A tryptophan sat on one helix of our target, with a lysine right beside it and a glutamate a turn away, bringing a broad aromatic ring and two opposite charges together. The target was an AraC family transcriptional regulator from Pseudomonadota, possibly just one domain of it.

Here is the target sequence: MKTLKMLIVRSRDILKKDVLIKDILFYLNNNYREKITLEQLSKKFRASVSYICHEFTKEYRISPINYVIQRRMTEAKWSLTNTELSQAEISWRVGYENVDHFAKLFLRHVGCSPSDYRRQFKNCFAEQEILSEFPQPVSLAG

And here is the starting design, a 69-residue minibinder: SRPMTLAELRAVRRVYKVLAAELERQIAAVGGGRDRIALDIELGELRKAFFDIVDQYFKDVREAAARAQ

Modelled complex:
């Protein structure tokens, strides 16, 4: 009886930890555009900052705050390559009010400037590549 | 370790675009709630995976250009 009860309790603790870390990831993915602090995470998930940082980093090999930065950079890359939005508009869209700060973070995390990223992507995927993904305009005419 | 060719990158992008379009369609069809949020995470992970590949390709191109000079 004691041994079985102890196994049940340990199983619940393991499952609870898995759920917590996945719930934090879920929250970051859906709220990365807003200001996120470790204090907010601690309060929301009712766990210490130290515990959250340690367990999240153990699981994902990146801190929660750096994960937010990476998630924002991924969305910025998408906007740079899929839209004609300016750097300022992209900066605001992904959660940075200061476009110069955004550009510095992008360079640090991505390895080139936002404008260089857009230019090089366009060079790789010129109009010919885009047309191959859609029906040819001539085929619509006949 | 072997640098990706442009043709290979274009093939990766084609697959990415098909998968992303399907997720976007599913997100639009679900409307909202927990199912939409799970699909949003999956799309974000797909985008990250694709752009990590693009980043590596750009790095390799820059390094090759530096060696040629």

Every structure and every outcome I describe was computed, and none was measured.

That tryptophan was Trp78. The binder's second helix ran past it, reaching from the target's Phe26 to its Phe121, while the first helix lay against the target's Phe121, Cys124 and Phe125. A script made replacements in the running best, and each mutant was compared with that design.

We begin in the first helix with Leu9Lys, which was predicted to stabilize the complex. Like the leucine, the lysine rested against the target's Phe125, presumably through its hydrocarbon stem. The binder's Ala38 gained contact with the target's Phe26, and Val54 with Phe125, while Leu6 and Arg10 lost their hold on Cys124 and Phe125. That exchange offered no clear explanation for the gain, but Lys9 entered the running best.

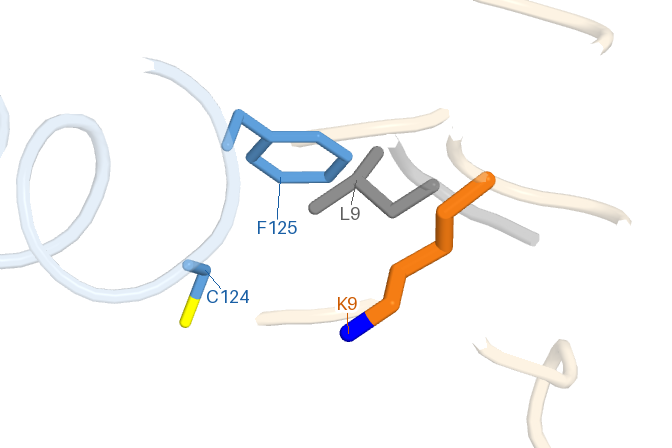
Leu9Lys beside the target's Cys124 and Phe125, with the old side chain gray, the new one orange and target residues blue. Dashes in these pictures mark polar contacts in a single prediction; a bond that most other predictions lack is treated as absent in the text.

With Ala38Pro, predicted binding was sharply reduced. The alanine, early in the second helix, had sat against the target's Phe26. Proline only grazed that ring, and the binder's Arg34 lost contact with it too. Proline cannot donate a backbone hydrogen bond, so it may have distorted this stretch of helix.

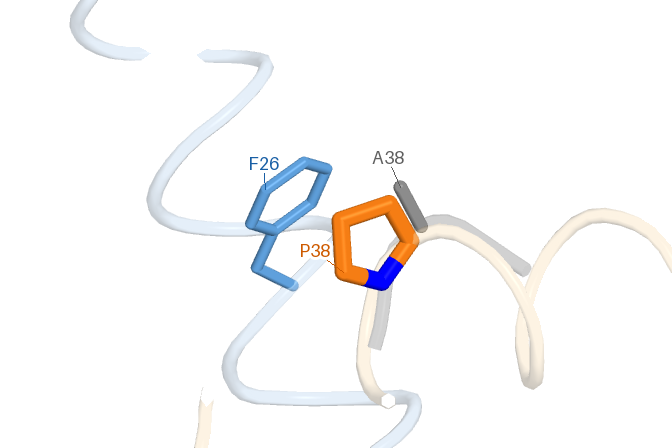
Ala38Pro with the target's Phe26.

Asp40Ser, Arg47Met and Asp52Glu, all in the second helix, were together predicted to destabilize the complex greatly. The mutant could not be placed reliably on the target. Before, Asp40 had brushed the target's Arg71, Arg47 had paired with Glu75 while lying against Trp78, and Asp52 had paired with the target's Arg10. Methionine cannot form a salt bridge, but I could not separate that loss from the other replacements.

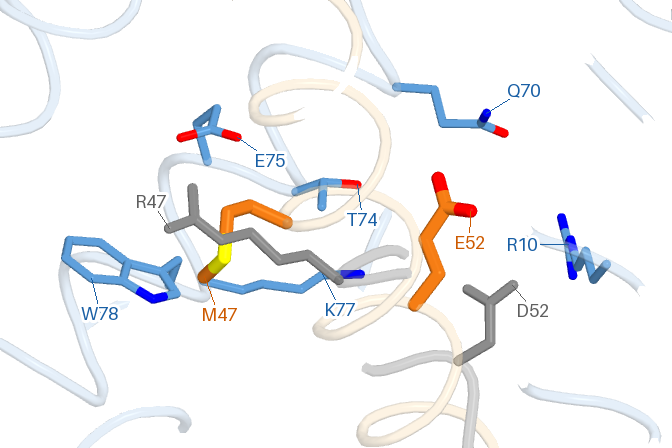
Arg47Met and Asp52Glu, laid onto the earlier pose, near the target's Arg10, Glu75 and Trp78.

Leu46Tyr also left predicted binding much reduced. This second-helix leucine had nestled against the target's Leu7. The tyrosine found no lasting partner and the binder settled differently, suggesting that the larger, more polar ring fitted poorly there.

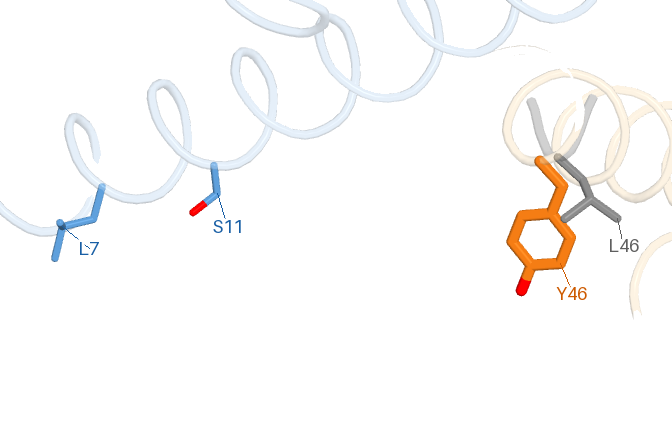
Leu46Tyr with the target's Leu7 and Ser11.

Back in the first helix, Leu19Met left predicted binding essentially unchanged. Leucine had only skimmed the target's Ile8, and methionine made no consistent contact, so there was apparently little to lose.

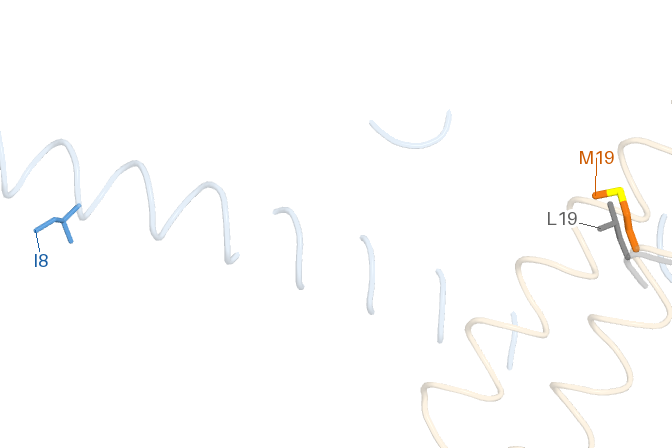
Leu19Met with the target's Ile8.

The next mutant combined Ala49Leu, Phe51Asn and Asp55Ala, and was predicted to destabilize the complex severely. No trustworthy arrangement emerged. In the running best, Ala49 touched the target's Leu7, Phe51 lay among Lys77, Trp78, Thr81, Tyr117 and Phe121, and Asp55 formed a salt bridge to Lys77 and a hydrogen bond to Tyr117. Removing both a ring and a charge from mid-helix was a plausible cause, though the bulkier Leu49 may have contributed.

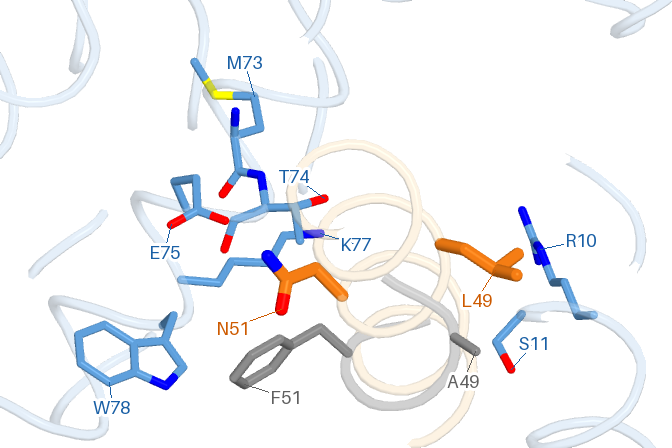
Phe51Asn and Ala49Leu, laid onto the earlier pose, near the target's Ser11, Lys77 and Trp78.

For Arg34Ile, predicted binding was reduced. Near the start of the second helix, arginine had done two jobs, leaning on the target's Phe26 and forming a salt bridge with Asp23. Isoleucine kept only the first, which suggested that the charge was useful.

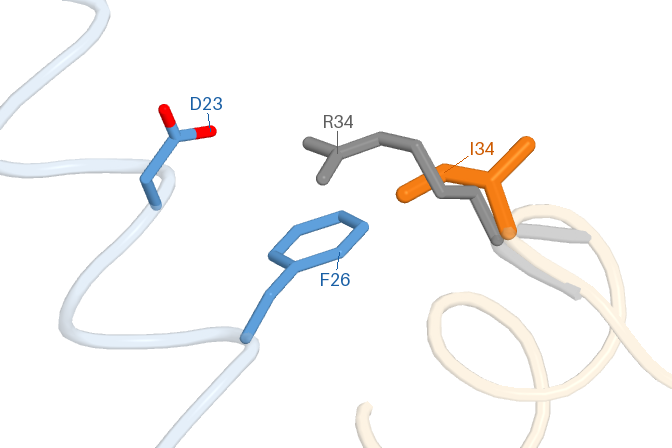
Arg34Ile with the target's Asp23 and Phe26.

Glu45Tyr, Phe50Val and Asp55Leu together brought a steep reduction in predicted binding. The binder's position became uncertain. Glu45 had touched the target's Ile14, Phe50 had met Phe121, and Asp55 had held Lys77 and Tyr117. Valine offered less surface than a ring, and leucine could make neither of aspartate's polar bonds, but no single replacement could be blamed.

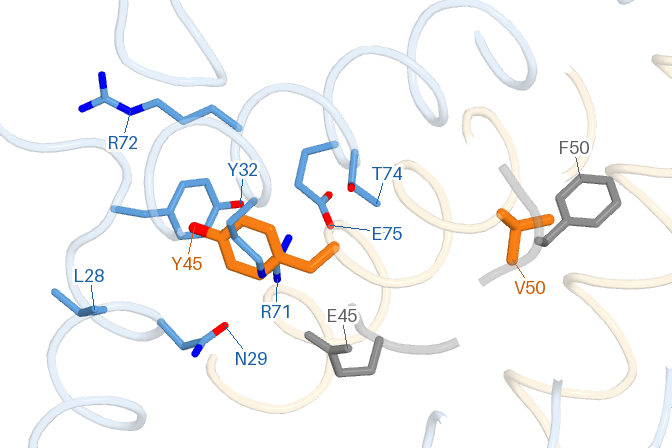
Glu45Tyr and Phe50Val, laid onto the earlier pose, near the target's Asn29, Arg71 and Glu75.

Gly44His was predicted to stabilize the complex. With no side chain, this second-helix glycine had hardly reached the target's Arg71 and Thr74. Histidine rested against both, probably filling unused space with a ring polar enough for those neighbours. His44 joined Lys9 in the running best.

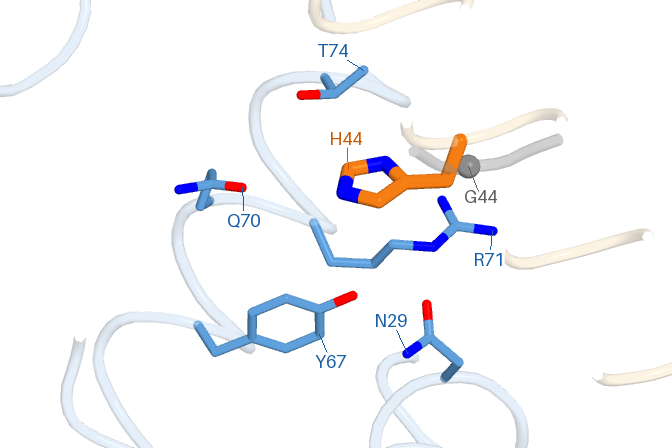
Gly44His with the target's Gln70, Arg71 and Thr74.

Lys17Arg made no appreciable difference to predicted binding. Either side chain reached from the first helix to form a salt bridge with the target's Glu127. The running best kept its lysine.

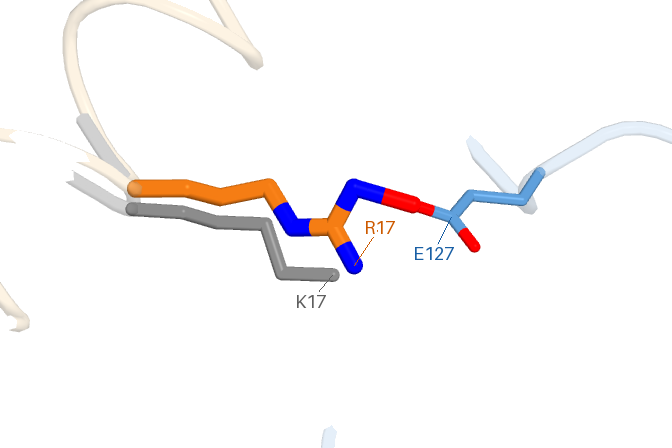
Lys17Arg with the target's Glu127.

Predicted binding was likewise unchanged by Ile41Leu, which was not kept. Both isomers fitted against the target's Leu25, Phe26 and Asn29. Further along the second helix, Arg47 lost its salt bridge to Glu75, a hint that this pairing was not indispensable.

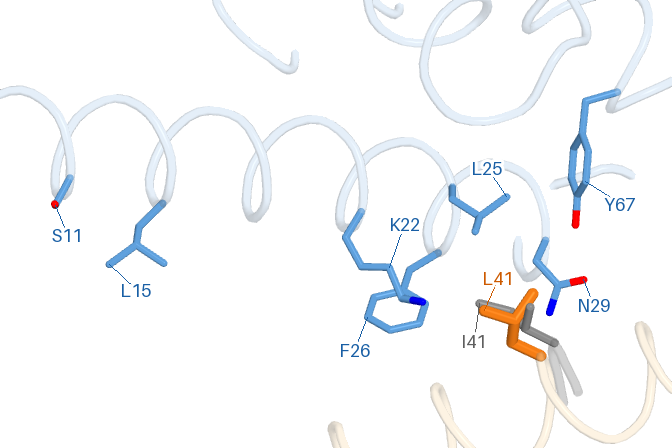
Ile41Leu with the target's Leu25, Phe26 and Asn29.

Then came Lys9Leu, Lys17Arg and Ile37Thr, and predicted binding was improved. Threonine preserved isoleucine's contacts with the target's Phe26 and Asn30 and added a hydrogen bond to Asn30, as its mix of methyl and hydroxyl allowed. The restored Leu9 stayed against Phe125 but lacked a hydrogen bond that lysine had by then made to the backbone of Cys124, and Arg17 no longer held Glu127.

The binder also repositioned. Its Leu6 and Arg10 recovered their contacts around Cys124 and Phe125, while Met4 and Val54 left Phe125 and Phe51 left Thr81. The new hydrogen bond at Thr37 was an appealing explanation, but it was never tested alone. All three replacements went into the running best, alongside His44.

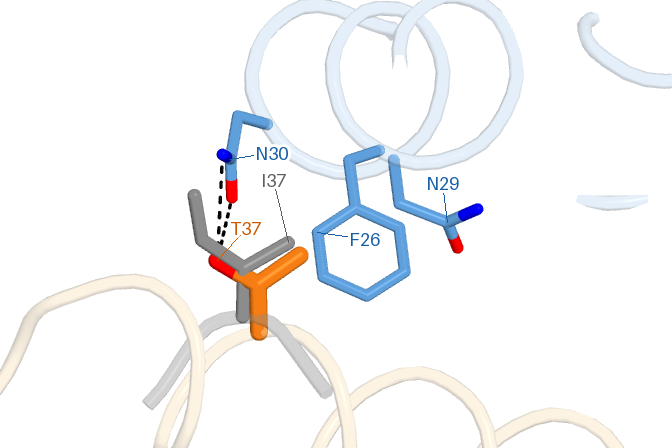
Ile37Thr with the target's Phe26, Asn29 and Asn30.

With Arg13His, predicted binding held about level, and the running best stood. The first-helix arginine had spanned the target's Phe121 and Phe125. The shorter histidine reached only Phe125, apparently at little cost.

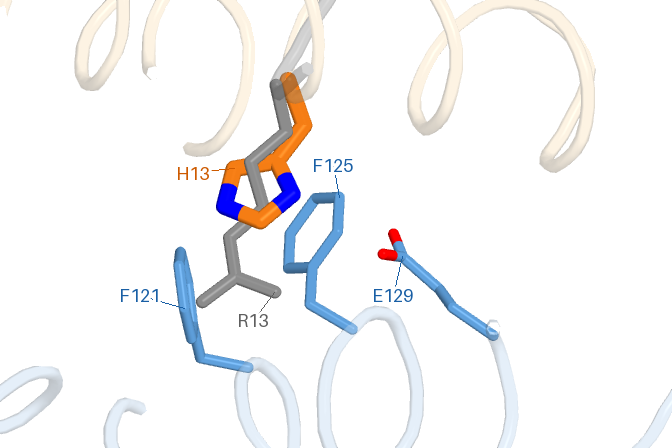
Arg13His with the target's Phe121 and Phe125.

Arg10Leu, Ala38Gly and Phe51Met were jointly predicted to destabilize the complex greatly. Leu10 touched the target's Phe125 and Gln128 but lost arginine's hydrogen bond to the Cys124 backbone. Gly38, like the alanine here, made only glancing contact, and Met51 kept Lys77 and Trp78 but missed Tyr117. The binder's Arg34 also came near the like-charged target Lys22, and His44 lost a hydrogen bond it had formed to Gln70. The damage may have been spread across the interface.

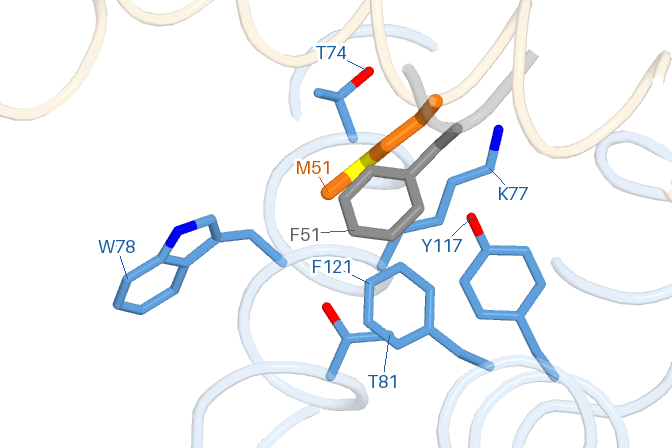
Phe51Met with the target's Lys77, Trp78 and Tyr117.

Predicted binding was reduced for the mutant carrying Arg13Phe, Phe51Leu and Arg62Gln. Phe13 kept both of arginine's aromatic partners, and position 62 merely traded faint contacts. Leu51, however, retained the target's Lys77 while losing Trp78 and Tyr117, and His44 again lost its bond to Gln70. The smaller side chain at 51 was my main suspect, though it was not isolated.

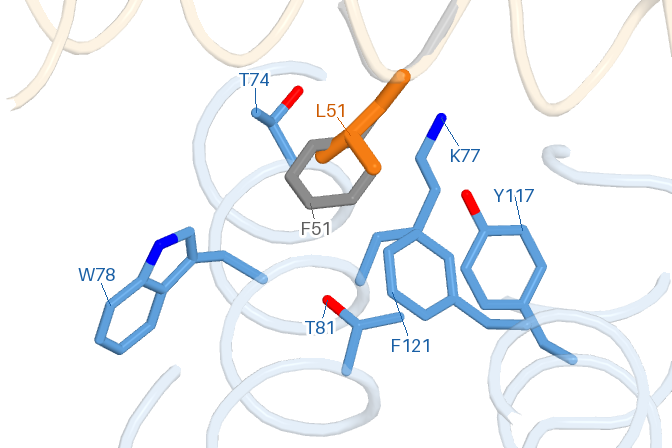
Phe51Leu with the target's Lys77, Trp78 and Tyr117.

The combination of Arg10Ile, Arg13Lys and Phe51Met was predicted to destabilize the complex. Lys13 still covered the target's Phe121 and Phe125, but Ile10 could not bond to the Cys124 backbone, and Met51 held only Lys77. New contacts from the binder's Val54 and Phe58 apparently did not compensate.

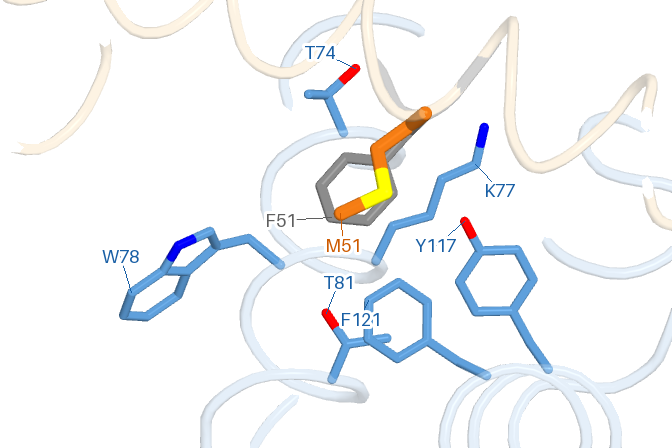
Phe51Met with the target's Lys77, Trp78 and Tyr117.

Arg13Asn had little effect on predicted binding and was not adopted. Like histidine, asparagine kept the target's Phe125 and gave up Phe121, while the binder's Arg17 found a hydrogen bond to Asn82. Position 13 seemed to need neither length nor charge.

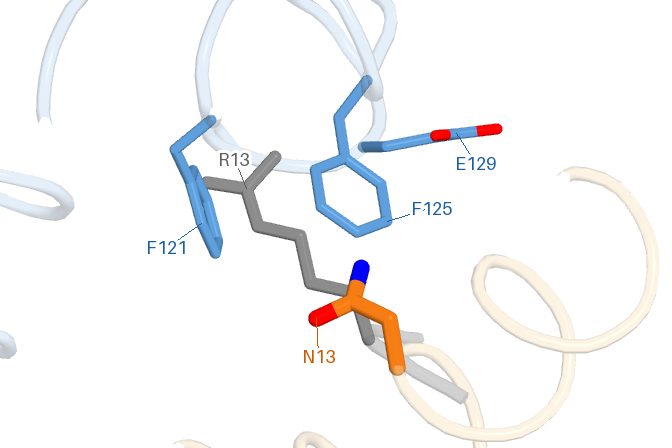
Arg13Asn with the target's Phe121 and Phe125.

With Tyr16Phe, Arg47Gln and Phe51Met, predicted binding was heavily reduced. Either ring at 16 only brushed the target's Trp78. Gln47 stayed against Trp78 but lost the salt bridge to Glu75, and this time Met51 kept Lys77, Trp78 and Tyr117. The lost charge may have mattered, although that bridge had vanished harmlessly with Ile41Leu. Methionine may also have touched the same neighbours without fitting them as well as a flat ring.

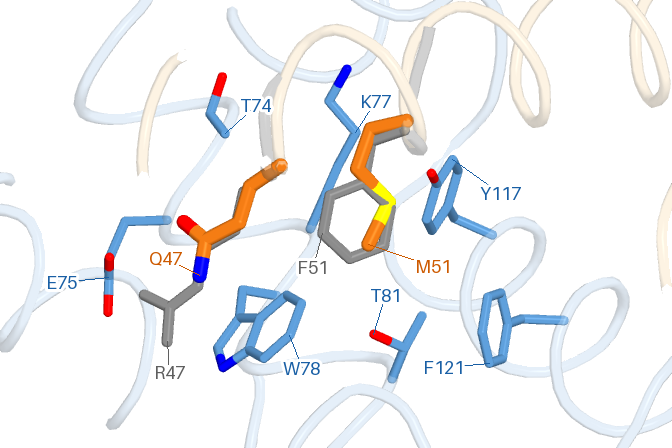
Phe51Met and Arg47Gln with the target's Glu75, Lys77, Trp78 and Tyr117.

Leu6Val left predicted binding about where it was, and the leucine stayed. The shorter valine, early in the first helix, scarcely reached the target's Cys124, suggesting that close contact there counted for little.

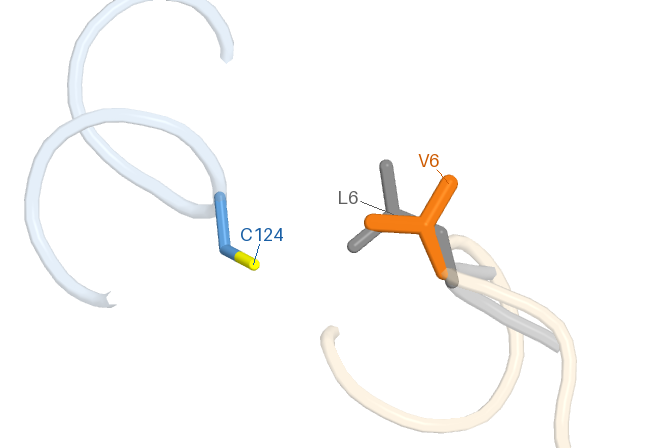
Leu6Val with the target's Cys124.

The overall best therefore carried Lys17Arg, Ile37Thr and Gly44His, with leucine back at position 9. Its interface was modelled with confidence, and its predicted binding was greatly improved over the start.

Here is its sequence: SRPMTLAELRAVRRVYRVLAAELERQIAAVGGGRDRTALDIELHELRKAFFDIVDQYFKDVREAAARAQ

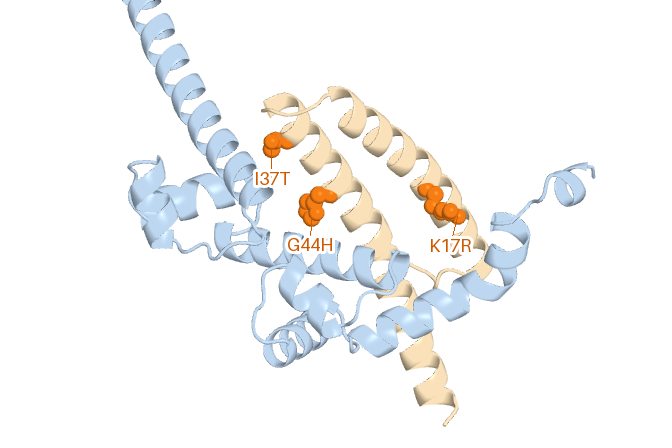
The whole final complex, with the target pale blue, the binder pale orange and side chains that differ from the start as orange spheres.

So what did this target want? At the centre, the predictions favored the binder's Phe51 against the target's Lys77, Trp78 and Tyr117, flanked by Arg47 facing Glu75 and Asp55 facing Lys77 and Tyr117. Every mutant that altered one of these three fared worse, though always with other replacements present. Nearby, the binder's Phe50, Val54 and Phe58 supplied a hydrophobic face for the target's Phe121, and the binder's Arg10 offered a hydrogen bond to the Cys124 backbone.

Toward the other end, the predictions favored histidine over glycine at 44, against the target's Gln70, Arg71 and Thr74, and a positive charge at 34 for Asp23. Around the target's Phe26 they favored alanine at 38, either isoleucine or leucine at 41 and, more tentatively, threonine at 37 bonding to Asn30. Binder positions 6, 13, 17 and 19 tolerated the single replacements tried. The predictions argued against proline at 38, tyrosine at 46, and stripping the aromatic ring or the charges from the helix face that met the target around Trp78.